Fitting a minibinder to a bacterial antidote protein

The target, a bacterial addiction module antidote protein, poses a problem of mixed chemistry. Its helices and loops place oily side chains, which favor burial, beside polar groups, which need new partners when they lose water. Here a 91-residue minibinder must accommodate both. Every structure and binding outcome below comes from computation, not measurement.

Target sequence: MNSGTSRPHDEAVVEMLKADPEFANEYLAVALEQADQPGGQQALLAALRHIAEAQGMSAVAERAGMPRESLYRALSPRGNPTLKTWLAVLNATGLHLSVVRPH

Starting binder: SNLPKLLIRLYMIYERFISFFENGDPDSQESLKDFLNEAIEEAVSGNNEDIAELFKKLLEIVEKGEDDEDSEVEFEETFDEIFEKILEKLQ

Backbone model:
């Protein structure tokens, strides 16, 4: 029986993102690359959630223009945010999408 | 480096592990095997053979299909070792 109620490694990833914000770019980029793989959408939501947690969920929600509860729900493991919501959260974390061609 | 890819794959594996041990879902077992094989391939292609060997240990546990407490502990201990090794290499 697990005495910790959250997944034990989420906290370690959040701490790493606080210590090295440039890792956030690579982390999200890889999650986006894998988004069409099995489990990829859940991993993408988790990556953005970890980035948001590293910056502070309340602060991110405020910058995204949404209630904190809505942000938690949108980035939850079963979340399915609209494109608008996803972009708002991404921008609120200081990130934006660009398009590259694979070689 | 492919370490961010391995970290993402590790989270995909963890989600299916929880579902497998909590629910005994055969689809979760098959997905977990798929995720593990993909993680092994990624680790090998990135010259992270030590990590690949640890993912193979997870795959062996999953392939036995036992959901008892000993199998769960073995999985979690090996999972923790992979995570720590990825973090160490990212430093």
């Amino acid at each position: 029986m697990n005495s910790g109620t959250s997944r034990p490694h989420d906290e370690a990833v959040v701490e790493m993102l606080k210590a090295d914000p440039e890792f956030a770019n690579e982390y999200l980029a890889v999650a986006l690359e894998q988004a069409d793989q099995p489990g990829g959408q859940q991993a993408l939501l988790a990556a953005l959630r970890h980035i948001a947690e590293a910056q502070g969920m309340s602060a991110v929600a405020e910058r995204a223009g949404m209630p904190r509860e809505s942000l938690y729900r949108a980035l939850s493991p079963r979340g399915n945010p609209t494109l608008k919501t996803w972009l708002a959260v991404l921008n609120a974390t200081g990130l934006h999408l660009s398009v590259v061609r694979p070689h | 480096s492919n370490l961010p890819k391995l970290l993402i794959r590790l989270y995909m594996i963890y989600e299916r592990f929880i579902s497998f041990f909590e629910n005994g879902d055969p689809d979760s077992q098959e997905s977990l095997k798929d995720f593990l094989n993909e993680a092994i391939e990624e680790a090998v292609s990135g010259n992270n053979e030590d990590i690949a060997e640890l993912f193979k240990k997870l795959l062996e546990i999953v392939e036995k299909g036992e959901d008892d407490e000993d199998s769960e502990v073995e999985f979690e201990e090996t999972f923790d070792e992979i995570f720590e090794k990825i973090l160490e290499k990212l430093q």

Each variant mutates the baseline, meaning the best binder so far. Only mutations that improve on it carry forward.

Q: What is the net effect of L to I at position 7?

A: None is predicted. Both isomers, in binder helix 1, rest against target F23 and Y27. Small packing losses elsewhere carry no evident cost.

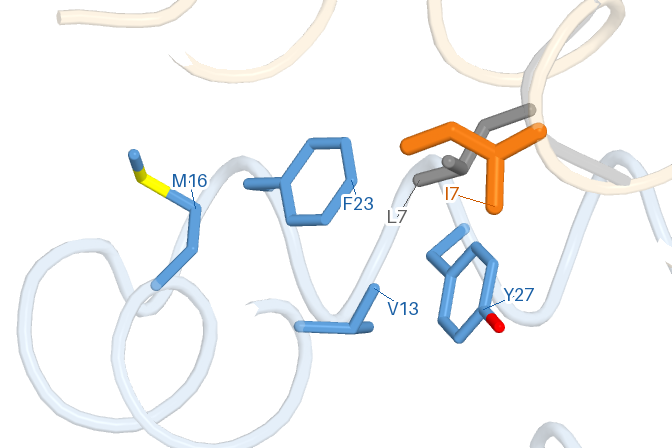
L to I at position 7, old side chain gray and new orange, with target residues including F23 and Y27 in blue. The close-ups each come from a single predicted structure, whose polar contacts are dashed; a bond that most other predictions lack is treated as absent in the text.

Q: What does D to G at position 80 mean for target engagement?

A: Probably no change. This helix 4 position loses its hydrogen bond and packing with target H9, suggesting that both are dispensable here.

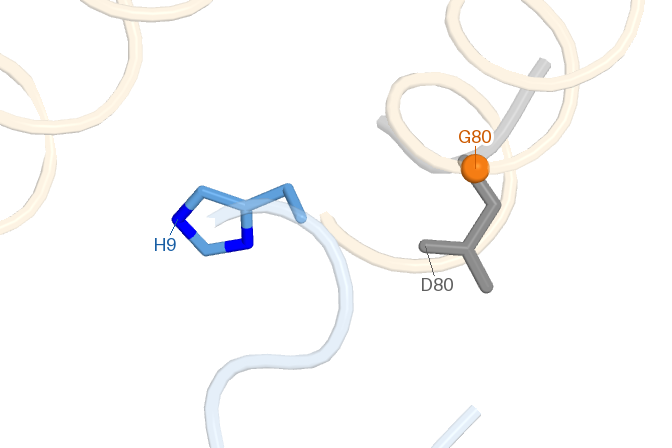
D to G at position 80, with target H9.

Q: What happens to binding with F to N at position 79?

A: It is predicted to get much weaker. The helix 4 ring lies against target H9, and with a small amide instead, no reliable complex emerges. The ring may also support the binder's own fold.

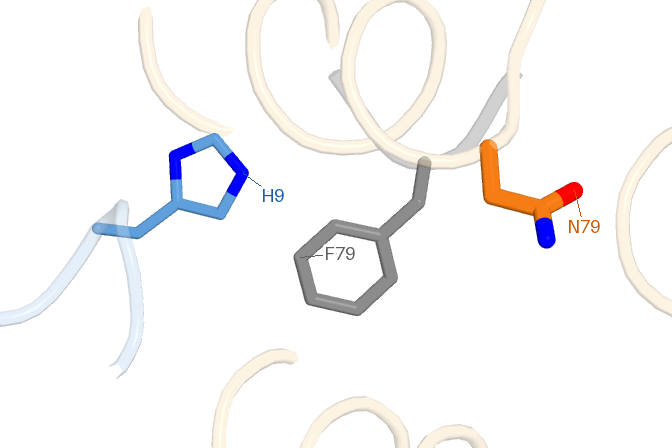
F to N at position 79, overlaid on the baseline pose, with target H9.

Q: Keep, cut or indifferent: S to G at position 1 plus L to K at position 7?

A: Cut; predicted binding worsens sharply, and the binder's placement becomes uncertain. Its S1, in a loop, only grazes target E26, whereas its L7 meets target F23 and Y27. Burying a charge there is the likelier problem, though neither mutation is tested alone.

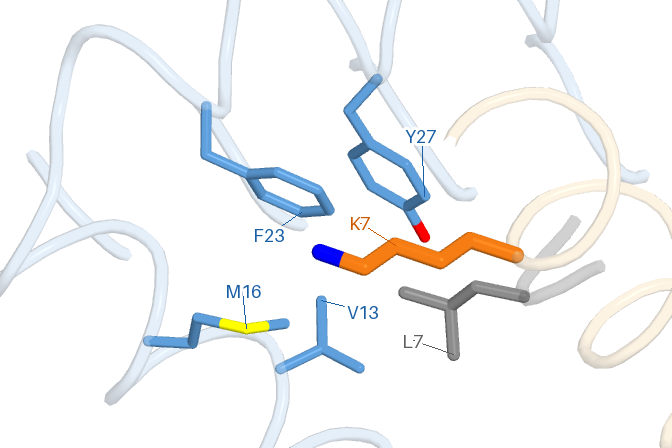
L to K at position 7, overlaid on the baseline pose, with target F23 and Y27.

Q: What is the net effect of I to Y at position 8 with Y to D at position 14?

A: A predicted loss in binding, with no dependable pose. In the baseline's helix 1, I8 nestles among target Y27, V30 and A31, while Y14 touches target R7. Crowding at position 8 or losing the ring at 14 could be responsible.

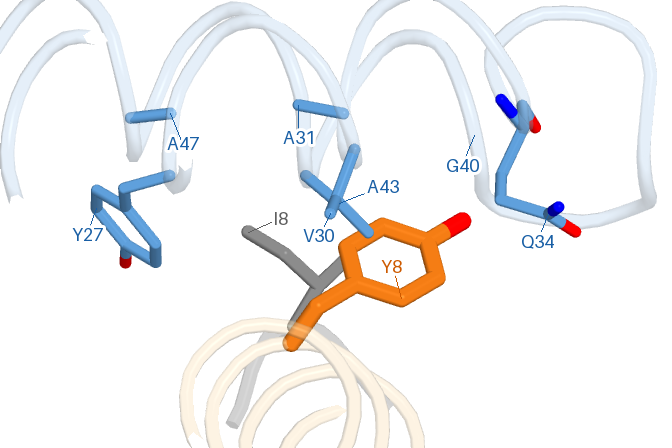
I to Y at position 8, with target Y27, V30 and A31.

Q: How does engagement respond to I to W at position 8?

A: It probably weakens, and the complex cannot be modelled with confidence. Tryptophan is hydrophobic too, so the likely trouble is its bulk against target Y27, V30 and A31.

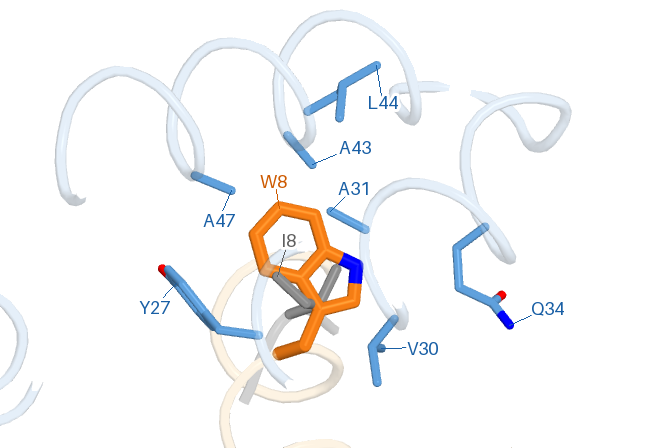
I to W at position 8, with target Y27, V30 and A31.

Q: What happens with D to E at position 80 and F to M at position 83?

A: Predicted binding is roughly unchanged. In binder helix 4, E80 lets go of target H9, while M83 keeps touching that histidine but loses target V13. An aromatic ring seems optional at 83.

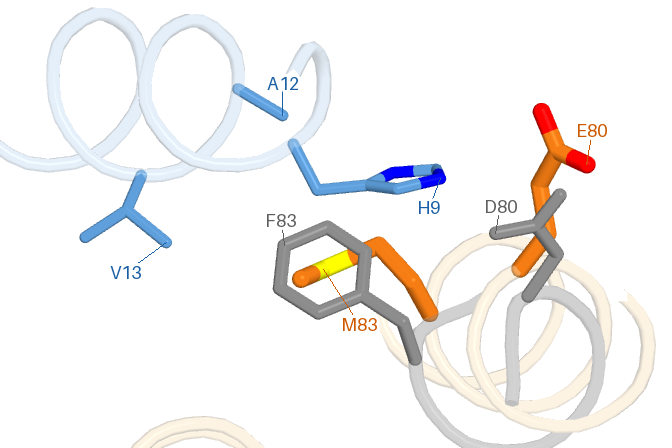
D to E at position 80 and F to M at position 83, with target H9, A12 and V13.

Q: What is the call on P to A at position 4 with F to Y at position 35?

A: Keep; predicted binding improves, making this the baseline. Like proline, the helix 1 alanine contacts target F23 and E26. In helix 2, tyrosine stays against target P38 and adds a hydrogen bond to its backbone, which phenylalanine's ring cannot offer. The backbone of binder S1 also gains a hydrogen bond to target E26. Either mutation could drive the gain.

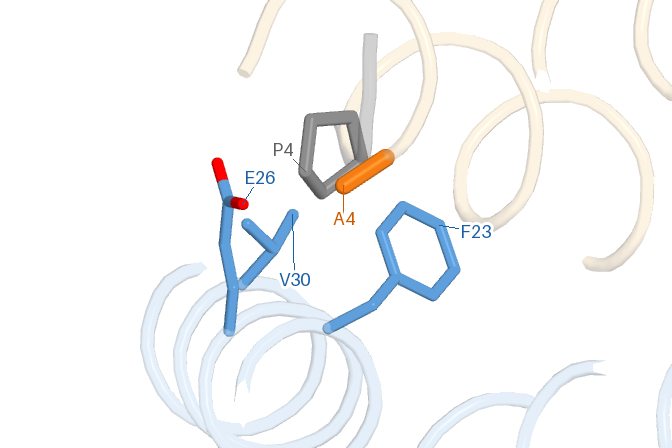
P to A at position 4, with target F23, E26 and V30.

Q: What is the net result of Y to W at position 14 and D to N at position 80?

A: No net effect is predicted. Binder Y14 has no lasting contact in this baseline, and tryptophan merely brushes target S6 and R7. Binder N80 stays against target H9 and adds a hydrogen bond, without evident benefit.

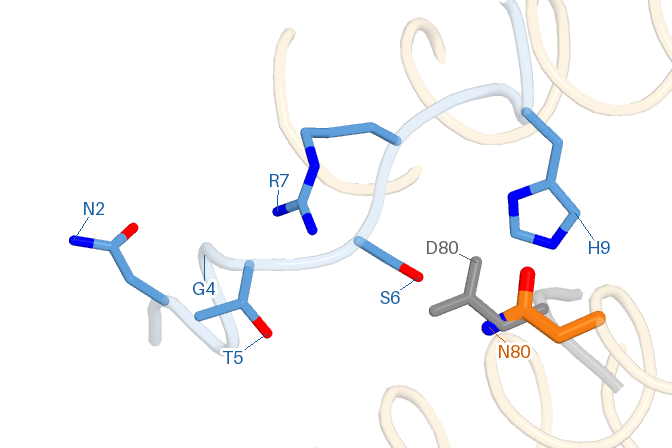
D to N at position 80, with target S6, R7 and H9.

Q: What follows for engagement from K to F at position 5?

A: Probably stronger engagement, and this becomes the baseline. The helix 1 lysine leans on target V30, yet phenylalanine only skims target V30 and Q34. Meanwhile binder R9 gains hydrogen bonds to target Q34 and Q37, and binder Y35 loses its packing against target P38. The benefit may be indirect.

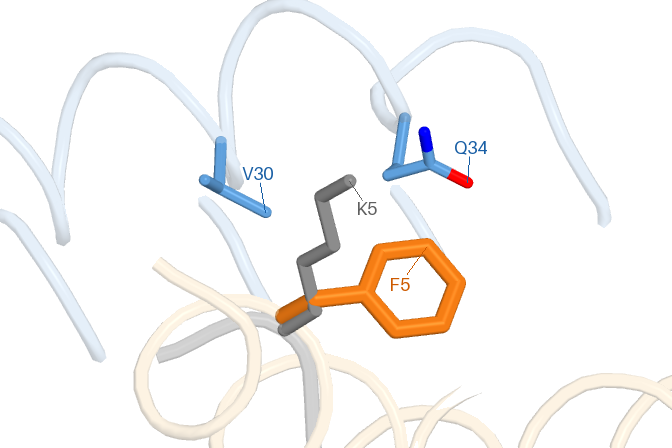
K to F at position 5, with target V30 and Q34.

Q: What happens if we go with M to I at position 12?

A: Predicted binding gets weaker. This helix 1 position still touches target Q34 and G40 and adds G39 and A43, so the contacts do not explain the loss. Perhaps flexible methionine fits better than a branched side chain.

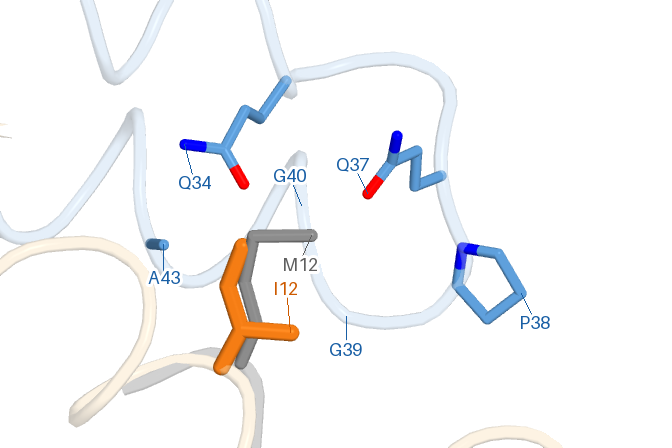
M to I at position 12, with target Q34, G39, G40 and A43.

Q: Keep, cut or indifferent: I to V at position 8 plus F to L at position 83?

A: Keep; modelled binding improves, and both join the baseline. Valine retains target Y27, V30 and A31 and adds Q34. Leucine retains target V13 but releases H9. Smaller side chains may let the helices settle more snugly, though the credit cannot be divided.

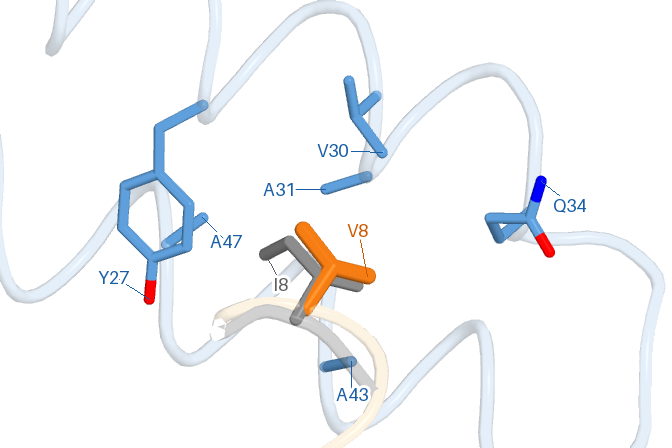
I to V at position 8, with target Y27, V30, A31 and Q34.

Q: What is the net effect of D to I at position 80 with E to K at position 84?

A: A large predicted loss, leaving no trustworthy pose. Binder D80 now forms a salt bridge with target R7, which it lacks in the baselines that tolerate its replacement. Its helix 4 neighbor E84 has no stable target contact. Removing both acids and adding lysine may disfavor an approach to that arginine.

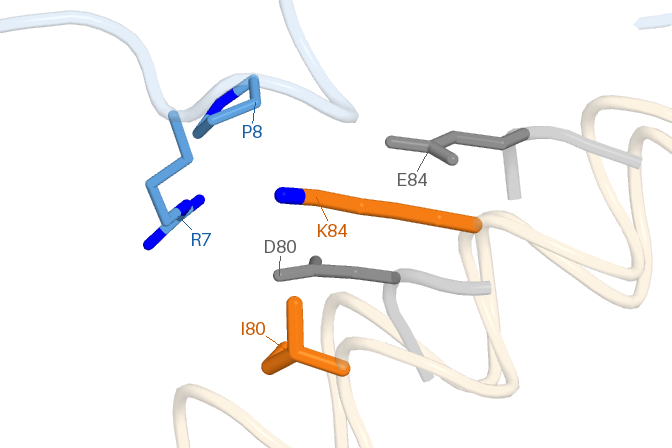
D to I at position 80 and E to K at position 84, with target R7 and P8.

Q: What does E to L at position 15 do to engagement?

A: It probably becomes far weaker. The helix 1 glutamate contacts target G39 and Q42, while leucine keeps only Q42. Binder F5, M12 and Y35 gain packing, so contacts alone hardly explain the drop. This spot may prefer a polar or acidic group.

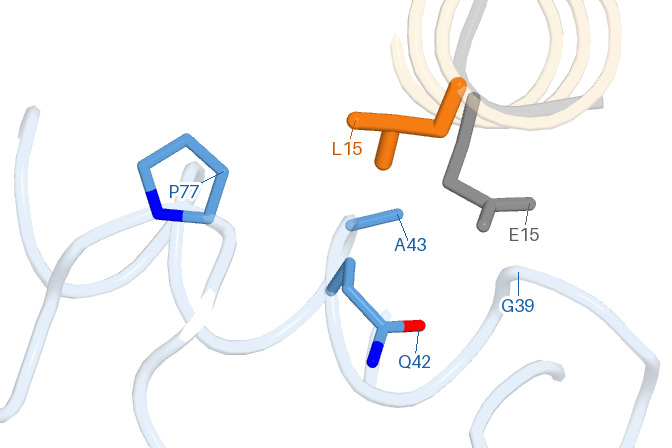
E to L at position 15, with target G39, Q42 and A43.

Q: What happens with R to L at position 9 and R to F at position 16?

A: Binding is expected to weaken. In helix 1, leucine cannot make arginine's hydrogen bonds to target Q34 and Q37, while position 16 keeps target P38 and adds G39. Binder F5 gains packing, but M12 and E15 lose some, and D80 loses its salt bridge. The missing polar bonds plausibly outweigh the gains.

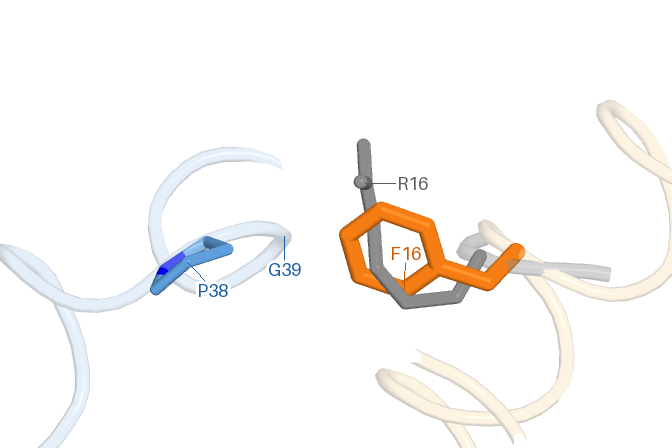
R to F at position 16, with target P38 and G39.

Q: What is the call on L to M at position 83 with L to N at position 87?

A: Cut; computed binding worsens. In helix 4, methionine keeps target V13 and adds M16, but position 87 loses target A12 and V13, retaining only M16. Packing grows elsewhere, yet binder E76 and D80 lose their salt bridges to target R7. Since an earlier variant tolerates methionine at 83, suspicion falls on polar asparagine in an oily patch.

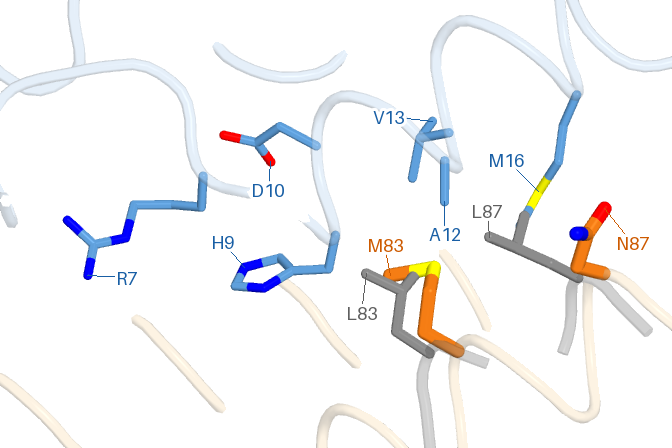
L to M at position 83 and L to N at position 87, with target R7, A12, V13 and M16.

The best design overall carries P to A at position 4, K to F at 5, I to V at 8, F to Y at 35 and F to L at 83. It is predicted to bind far better than the start, with a confidently modelled interface.

Final binder: SNLAFLLVRLYMIYERFISFFENGDPDSQESLKDYLNEAIEEAVSGNNEDIAELFKKLLEIVEKGEDDEDSEVEFEETFDEILEKILEKLQ

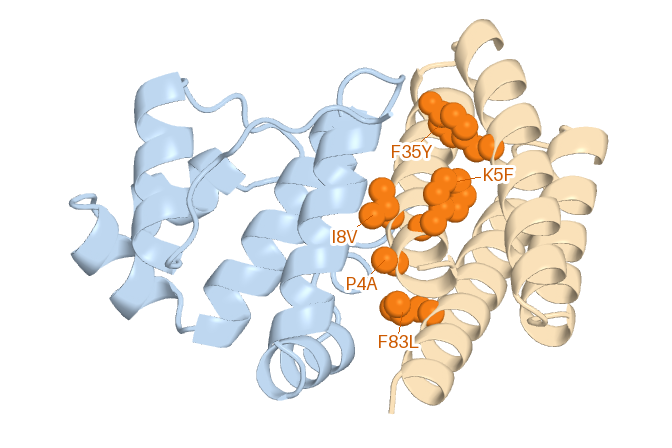
The final complex, target pale blue and binder pale orange, with side chains that differ from the start as orange spheres.

The predictions favor modestly sized hydrophobic side chains at the heart of the interface: binder A4 and L7 against target F23, binder V8 against target Y27, V30 and A31, and binder L83, L87 and L90 across target V13 and M16. They also favor phenylalanine at binder positions 5 and 79, and methionine at 12.

Around these they favor polar partners: binder R9 for target Q34 and Q37, binder E15 beside target Q42, binder Y35 for the backbone of target P38, and binder E76 and D80 for target R7. They discourage large rings at binder position 8, isoleucine at 12, leucine at 15 and asparagine at 79. Less certainly, because the evidence comes from paired mutations, they discourage a charge at 7, a polar residue at 87, and removing the arginine at 9 or the acids at 80 and 84.